User: The target is [ribosomal protein bS18]-alanine N-acetyltransferase from Rubrobacteraceae.

Target sequence: MASPVVAVREMTLEDLPAVMEVDGRCMSAPWSAGVWRGELASPLGLHLVAEVEGRVVAQIGTKRILDELHVTTLAVLPEHRRHGLGRALLRAALERTEGARRVVLEVRSRNEGAILFYRSLGFAAVGTRPRYYGDDDALVMSLDVSPQEERF

Starting minibinder: EEEPEKTNTLRITLDEDGNIDVEVISESPDPLPGFFYRNMLVVILQAREYMLKNPESKTAKAELSLSEDGNMTAKIIFEDGKIIEQEYGVPRPP

Structure prediction before any mutation:
């Protein structure tokens, strides 16, 4: 069975130029280098990249907060979205995280594209937080992690 | 004596017994956005994890504030002299 050559691995400081390029192409408000360095230094954080032919084309950033895995960022370059990389990154993060009962994120309520993207990954809307961003509300989305479906 | 319009700053003190004290350092009429409080929890958990692994560090202090870019900055100073200084972003996608 043929598969594309995809490597999912932990993000390093050496990846930041490539990661920031992905961020700039995918996000309207990219994170600064300072934010990225802080995210990588956090002991609560788990950051992965996906490489295709040695090039970083996607990334996921998460934080474990109690029994929840919070997705803080997830981006896939547009030309690579047809290969299930977002789902692969999420699966890889879950495999590296023990004890999480849910995956949770916040997204701007008016960002229909992002909402549809997370729905395609299995997330469902579970709440709204008024003025979470100051200038906009957040839609809270969640994906349950079943302990009986986890494999060891 | 006109009052500065700085953003709110939170000072957090953690001790070896798990007590947490939070003090507001400045006054702003604008409430902090909700993501600030979530990131504050992250800072507290990070500091406690360090203190558990380094029992000689009996206390920690952190100052948290909003940056001009709308992110949160935190400076955590541990009793043993360790300093953690980080910027925390607004979770994505925005």

Reply: All structures and binding effects here are computed predictions, not measurements.

User: In a word or two, what is the predicted binding consequence of the binder substitutions Glu87Ile and Pro93Phe?

Reply: Improvement. Pro93, in the binder's tail, touches only target Val107, whereas phenylalanine fills a largely hydrophobic pocket that also includes Val71, Leu74, Leu105 and Tyr118. Strand residue Ile87 still meets target Val35 but gives up a hydrogen bond to Ser32. Filling the pocket plausibly helps, though the substitutions are not separated. This variant becomes the incumbent.

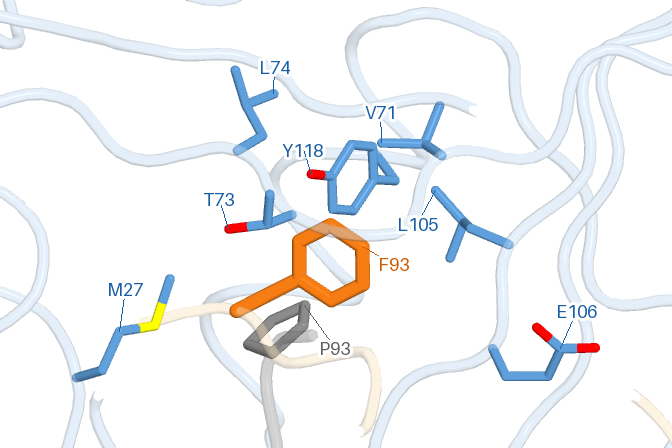
Pro93Phe, with the old side chain gray, the new one orange, and target residues including Val71, Leu105 and Tyr118 blue. The close-ups each come from a single predicted structure, whose polar contacts are dashed; the text counts only contacts that most of the models share.

User: What are Glu5Lys and Ile87Glu likely to do to binding?

Reply: Likely enhance it. Binder position 5 makes no lasting contact either way, and the restored Glu87 rests against target Gly34 and Val35. Elsewhere, binder Asp30 gains a salt bridge to target Arg131, while backbone hydrogen bonds to target Arg131 and Tyr132 disappear. These mixed changes do not clearly explain the gain. Both substitutions carry forward.

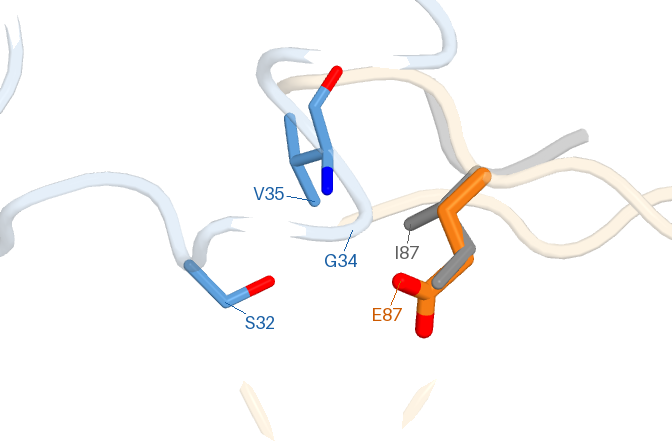
Ile87Glu beside target Ser32, Gly34 and Val35.

User: Predict the consequence of Glu87Leu and Arg92Ser for target engagement.

Reply: Probably little change, so the incumbent stays. Leu87 keeps the packing against target Gly34 and Val35. In the tail, Ser92 loses arginine's salt bridge to target Asp23 and its contact with Met27, but its backbone hydrogen-bonds to target Thr72 and Thr73. The salt bridge therefore seems dispensable, unless the leucine compensates.

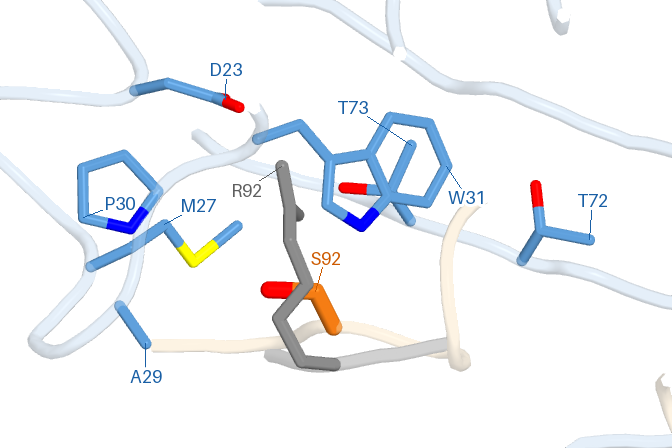
Arg92Ser with target Asp23, Met27, Trp31, Thr72 and Thr73.

User: Explain briefly how Phe35His and Leu45Ile change binding.

Reply: They boost predicted binding. Both sit on the binder's helix. His35 preserves ring packing against target Tyr132 and adds a hydrogen bond to it, something a phenylalanine side chain cannot offer. Ile45 touches target Pro43 and Leu44, as leucine does, perhaps with a better fit. Either could be responsible, and both join the incumbent.

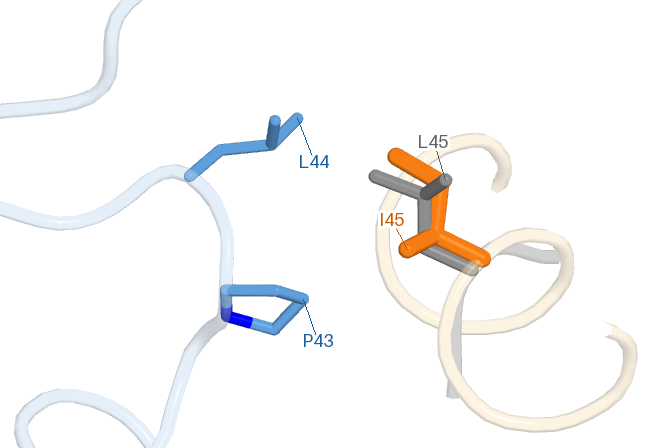
Leu45Ile next to target Pro43 and Leu44.

User: Classify Tyr88Phe with Val90Lys as affinity-enhancing, affinity-reducing or neutral.

Reply: Predicted to be affinity-reducing. Binder Tyr88 lies against target Gly38, while phenylalanine only grazes Val35 and Glu39. Lys90 retains valine's contacts with target Trp31 and Tyr133, but binder Phe93 loses touch with target Thr72 and Val107. Removing the hydroxyl or adding a long, charged side chain may shift the tail. Neither is kept.

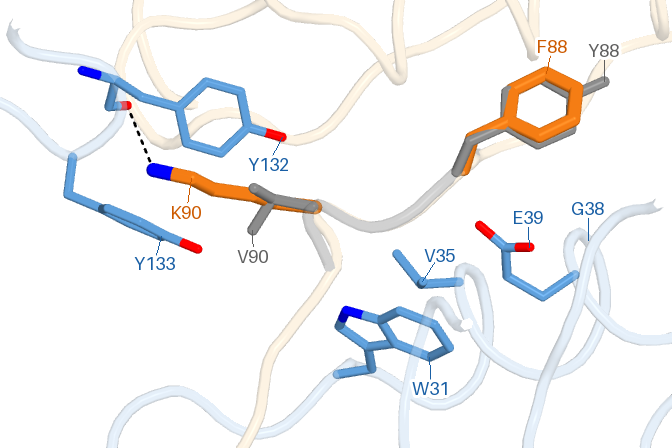
Val90Lys and Tyr88Phe among target Trp31, Gly38, Glu39 and Tyr133.

User: If we swap in Ile45Leu and Arg92Lys, does the binder hold on any differently?

Reply: Yes, its modelled hold weakens. Leu45 keeps target Leu44 but loses Pro43. Lys92 maintains the backbone hydrogen bonds, yet reaches target Ala29 instead of pairing with Asp23. Because the serine variant tolerates losing that salt bridge, poorer packing at binder position 45 is a reasonable suspect. The incumbent stands.

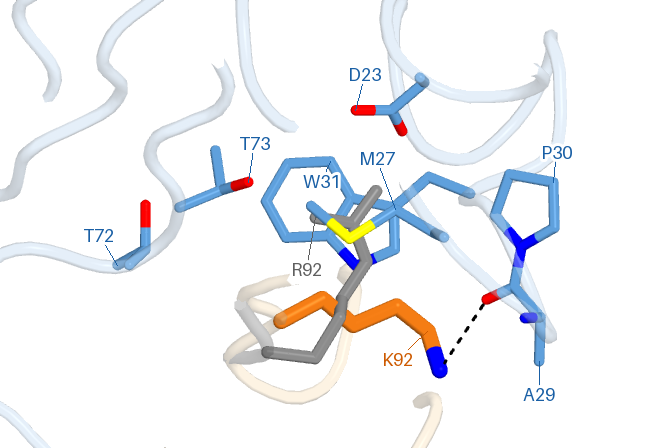
Arg92Lys near target Asp23, Met27, Ala29 and Trp31.

User: In a word or two, what is the expected binding consequence of Ile45Leu with Val90Ala?

Reply: Steep decline. Leu45 again loses target Pro43. Ala90 keeps its backbone hydrogen bond to target Trp31 but no longer reaches Tyr133. The drop is larger than in the other Ile45Leu variant, suggesting that valine's hydrophobic bulk against that ring matters. Both are set aside.

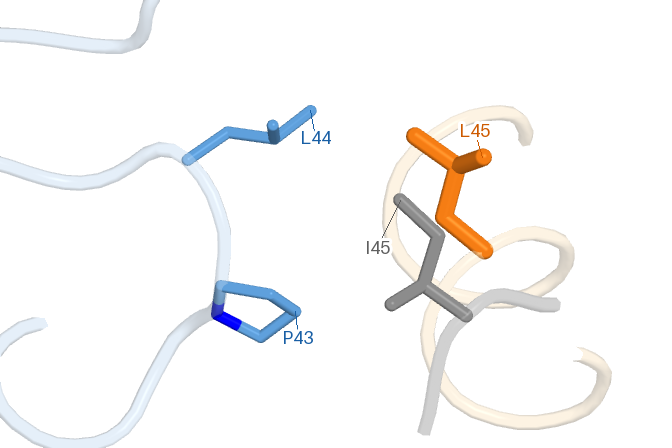
Ile45Leu alongside target Pro43 and Leu44.

User: What are Asn39Tyr and Arg92Met likely to do to binding?

Reply: Likely diminish it greatly. On the helix, Tyr39 leans on target Lys63, which asparagine only brushes. Met92 replaces the salt bridge with broader packing that includes target Pro30 and Trp36. Meanwhile, binder Val42 and Ile45 lose target Pro43, and binder Tyr88 loses target Gly38. The new packing may come at the cost of how the binder sits, so the incumbent remains.

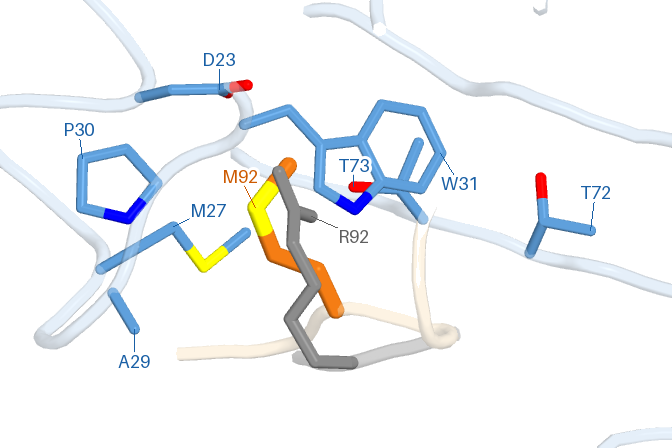
Arg92Met amid target Asp23, Met27, Pro30 and Trp31.

User: Predict how Arg38Glu and Tyr88Phe affect target engagement.

Reply: Probably much weaker engagement. Helix residue Arg38 forms a salt bridge with target Glu106. Glutamate preserves the contacts with target Ile65 and His70 but puts negative charge beside Glu106. Phe88 moves from target Gly38 to Lys63. Repulsion is a likely contributor, although Tyr88Phe may share the blame. Neither carries forward.

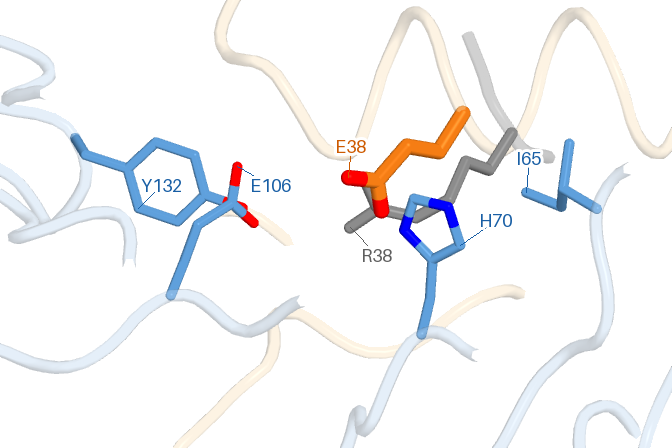
Arg38Glu with target Ile65, His70, Glu106 and Tyr132.

User: Explain how Lys6Tyr and Phe93Pro change binding.

Reply: They erode predicted binding. Binder position 6 has no stable target contact with either residue. Pro93 touches target Val107 and Tyr118 but vacates the rest of the pocket, and binder Val90 and Pro94 also lose packing. This supports the inference that the phenyl ring anchors the tail. The incumbent is unchanged.

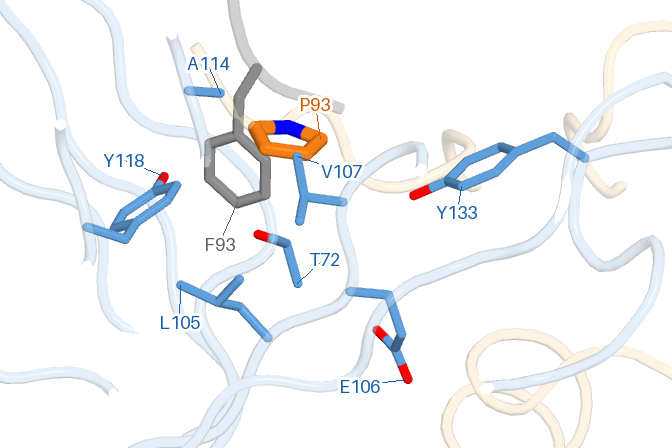
Phe93Pro near target Leu105, Val107 and Tyr118.

User: Is Gly89Ser with Arg92Glu affinity-enhancing, affinity-reducing or neutral?

Reply: Strongly affinity-reducing, by prediction. Ser89 touches target Trp31 and Val35 but lacks glycine's backbone hydrogen bond to Glu39. Glu92 pairs with target Arg108 rather than Asp23 and leaves Trp31. A side chain at 89 or the reversed charge at 92 could redirect the binder's tail. Neither is adopted.

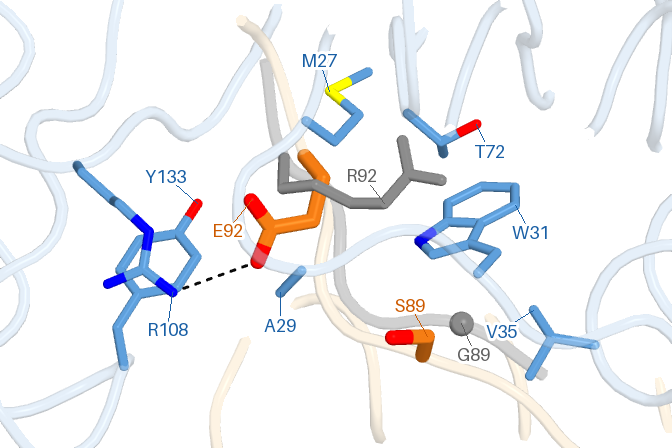
Arg92Glu and Gly89Ser with target Met27, Trp31, Val35 and Arg108.

User: With Arg38Leu and Pro91Asn swapped in, does the binder's hold change?

Reply: Yes, it is expected to hold far less well. Leu38 still lies against target Ile65 and His70 but cannot supply the hydrogen bond to His70 or the salt bridge to Glu106. Asn91 stays against target Thr72 while losing the backbone hydrogen bond to Tyr133. Lost polar contacts and a more flexible tail may both contribute. The incumbent stays.

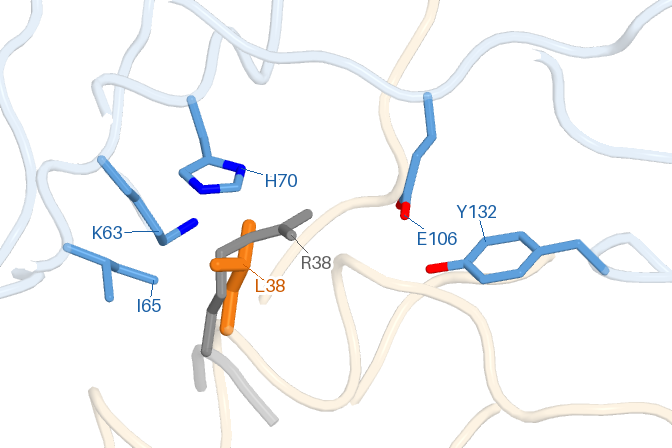
Arg38Leu beside target Lys63, Ile65, His70 and Glu106.

User: Sum up the predicted binding consequence of Asp30Glu and Phe93Trp or two.

Reply: Large decline. Loop residue Glu30 retains the salt bridge to target Arg131 but not the packing. Trp93 occupies much the same pocket as phenylalanine, losing target Thr72 and trading a backbone hydrogen bond to Asn111 for a bond to the Glu106 backbone. The larger ring may fit awkwardly, but these modest changes do not fully explain the drop. Neither is retained.

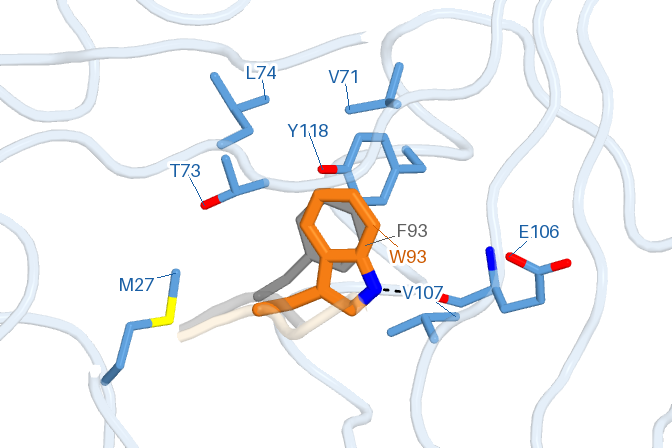
Phe93Trp among target Val71, Leu74, Glu106, Val107 and Tyr118.

User: What are Asn71Tyr and Gly89Asn likely to do to binding?

Reply: Likely diminish it sharply. On a binder strand, Tyr71 settles against target Val35, which asparagine hardly reaches. Asn89 meets target Trp31 but, like serine, forfeits the backbone hydrogen bond to Glu39, and binder Tyr88 again loses target Gly38. The repetition suggests that this stretch needs glycine's small size or backbone freedom. The incumbent holds.

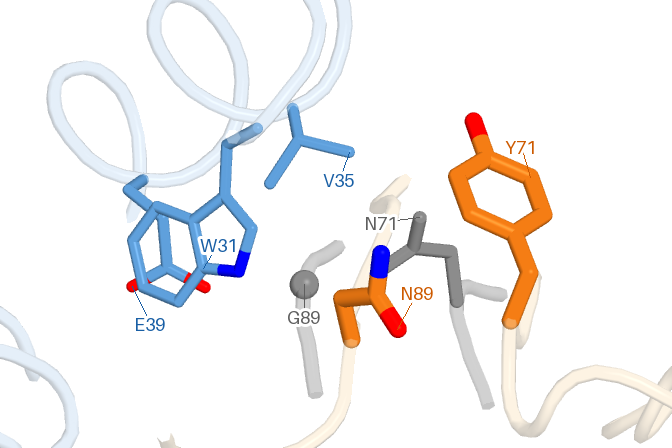
Gly89Asn and Asn71Tyr near target Trp31, Val35 and Glu39.

User: Predict the consequence of Glu87Ser and Gly89Tyr for target engagement.

Reply: Probably far weaker engagement. In the incumbent, Glu87 contacts target Gly34 and Val35, and Gly89 bonds to target Glu39. The variant cannot be placed reliably on the target, so its contacts are unknown. Crowding at binder position 89 would fit the earlier variants, but remains conjecture. Neither substitution is kept.

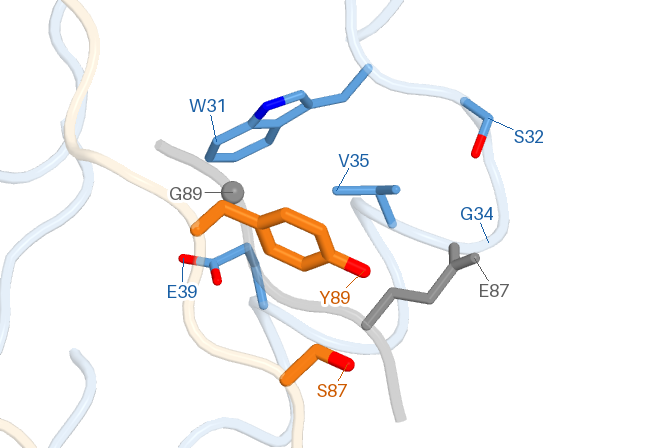
Glu87Ser and Gly89Tyr with target Trp31, Gly34, Val35 and Glu39.

User: Which design ranks highest overall?

Reply: The incumbent, which differs from the start by Glu5Lys, Phe35His, Leu45Ile and Pro93Phe. Its predicted binding is far better than the start's, and its interface is modelled with confidence.

Its sequence: EEEPKKTNTLRITLDEDGNIDVEVISESPDPLPGHFYRNMLVVIIQAREYMLKNPESKTAKAELSLSEDGNMTAKIIFEDGKIIEQEYGVPRFP

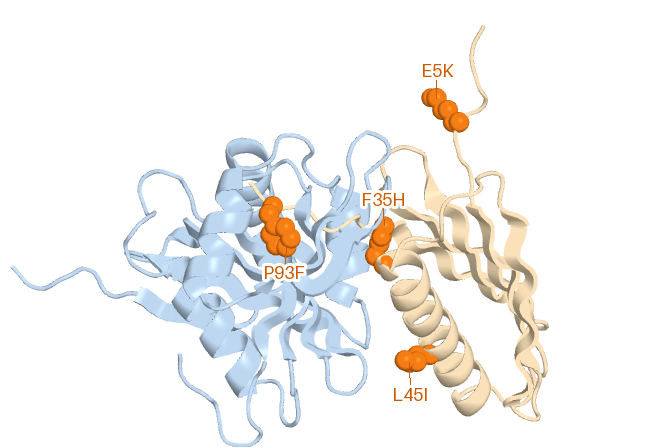
The whole final complex, with the target pale blue, the binder pale orange, and side chains that differ from the start as orange spheres.

User: What does this target want from a binder?

Reply: The predictions favor a closely fitted tail supported by a helix, though the paired substitutions make each position's role an inference.

In the tail, they favor Phe93 in the target's hydrophobic pocket, compact Val90 against target Tyr133, and Gly89 and Pro91 with their backbone hydrogen bonds. Binder Arg92 pairs with target Asp23, but serine appears acceptable there. On the preceding strand, Tyr88 seems preferable to phenylalanine, while position 87 is more permissive.

On the helix, they favor positively charged Arg38 by target Glu106, a hydrogen-bonding ring such as His35 at target Tyr132, and branched, hydrophobic Ile45 over target Pro43 and Leu44.

They argue against adding a side chain at binder position 89, putting an acidic or nonpolar residue at 38, shrinking or charging 90, or replacing Phe93 with proline or tryptophan. Variants with lysine, methionine or glutamate at 92 also fare worse, though their partner substitutions may be the cause.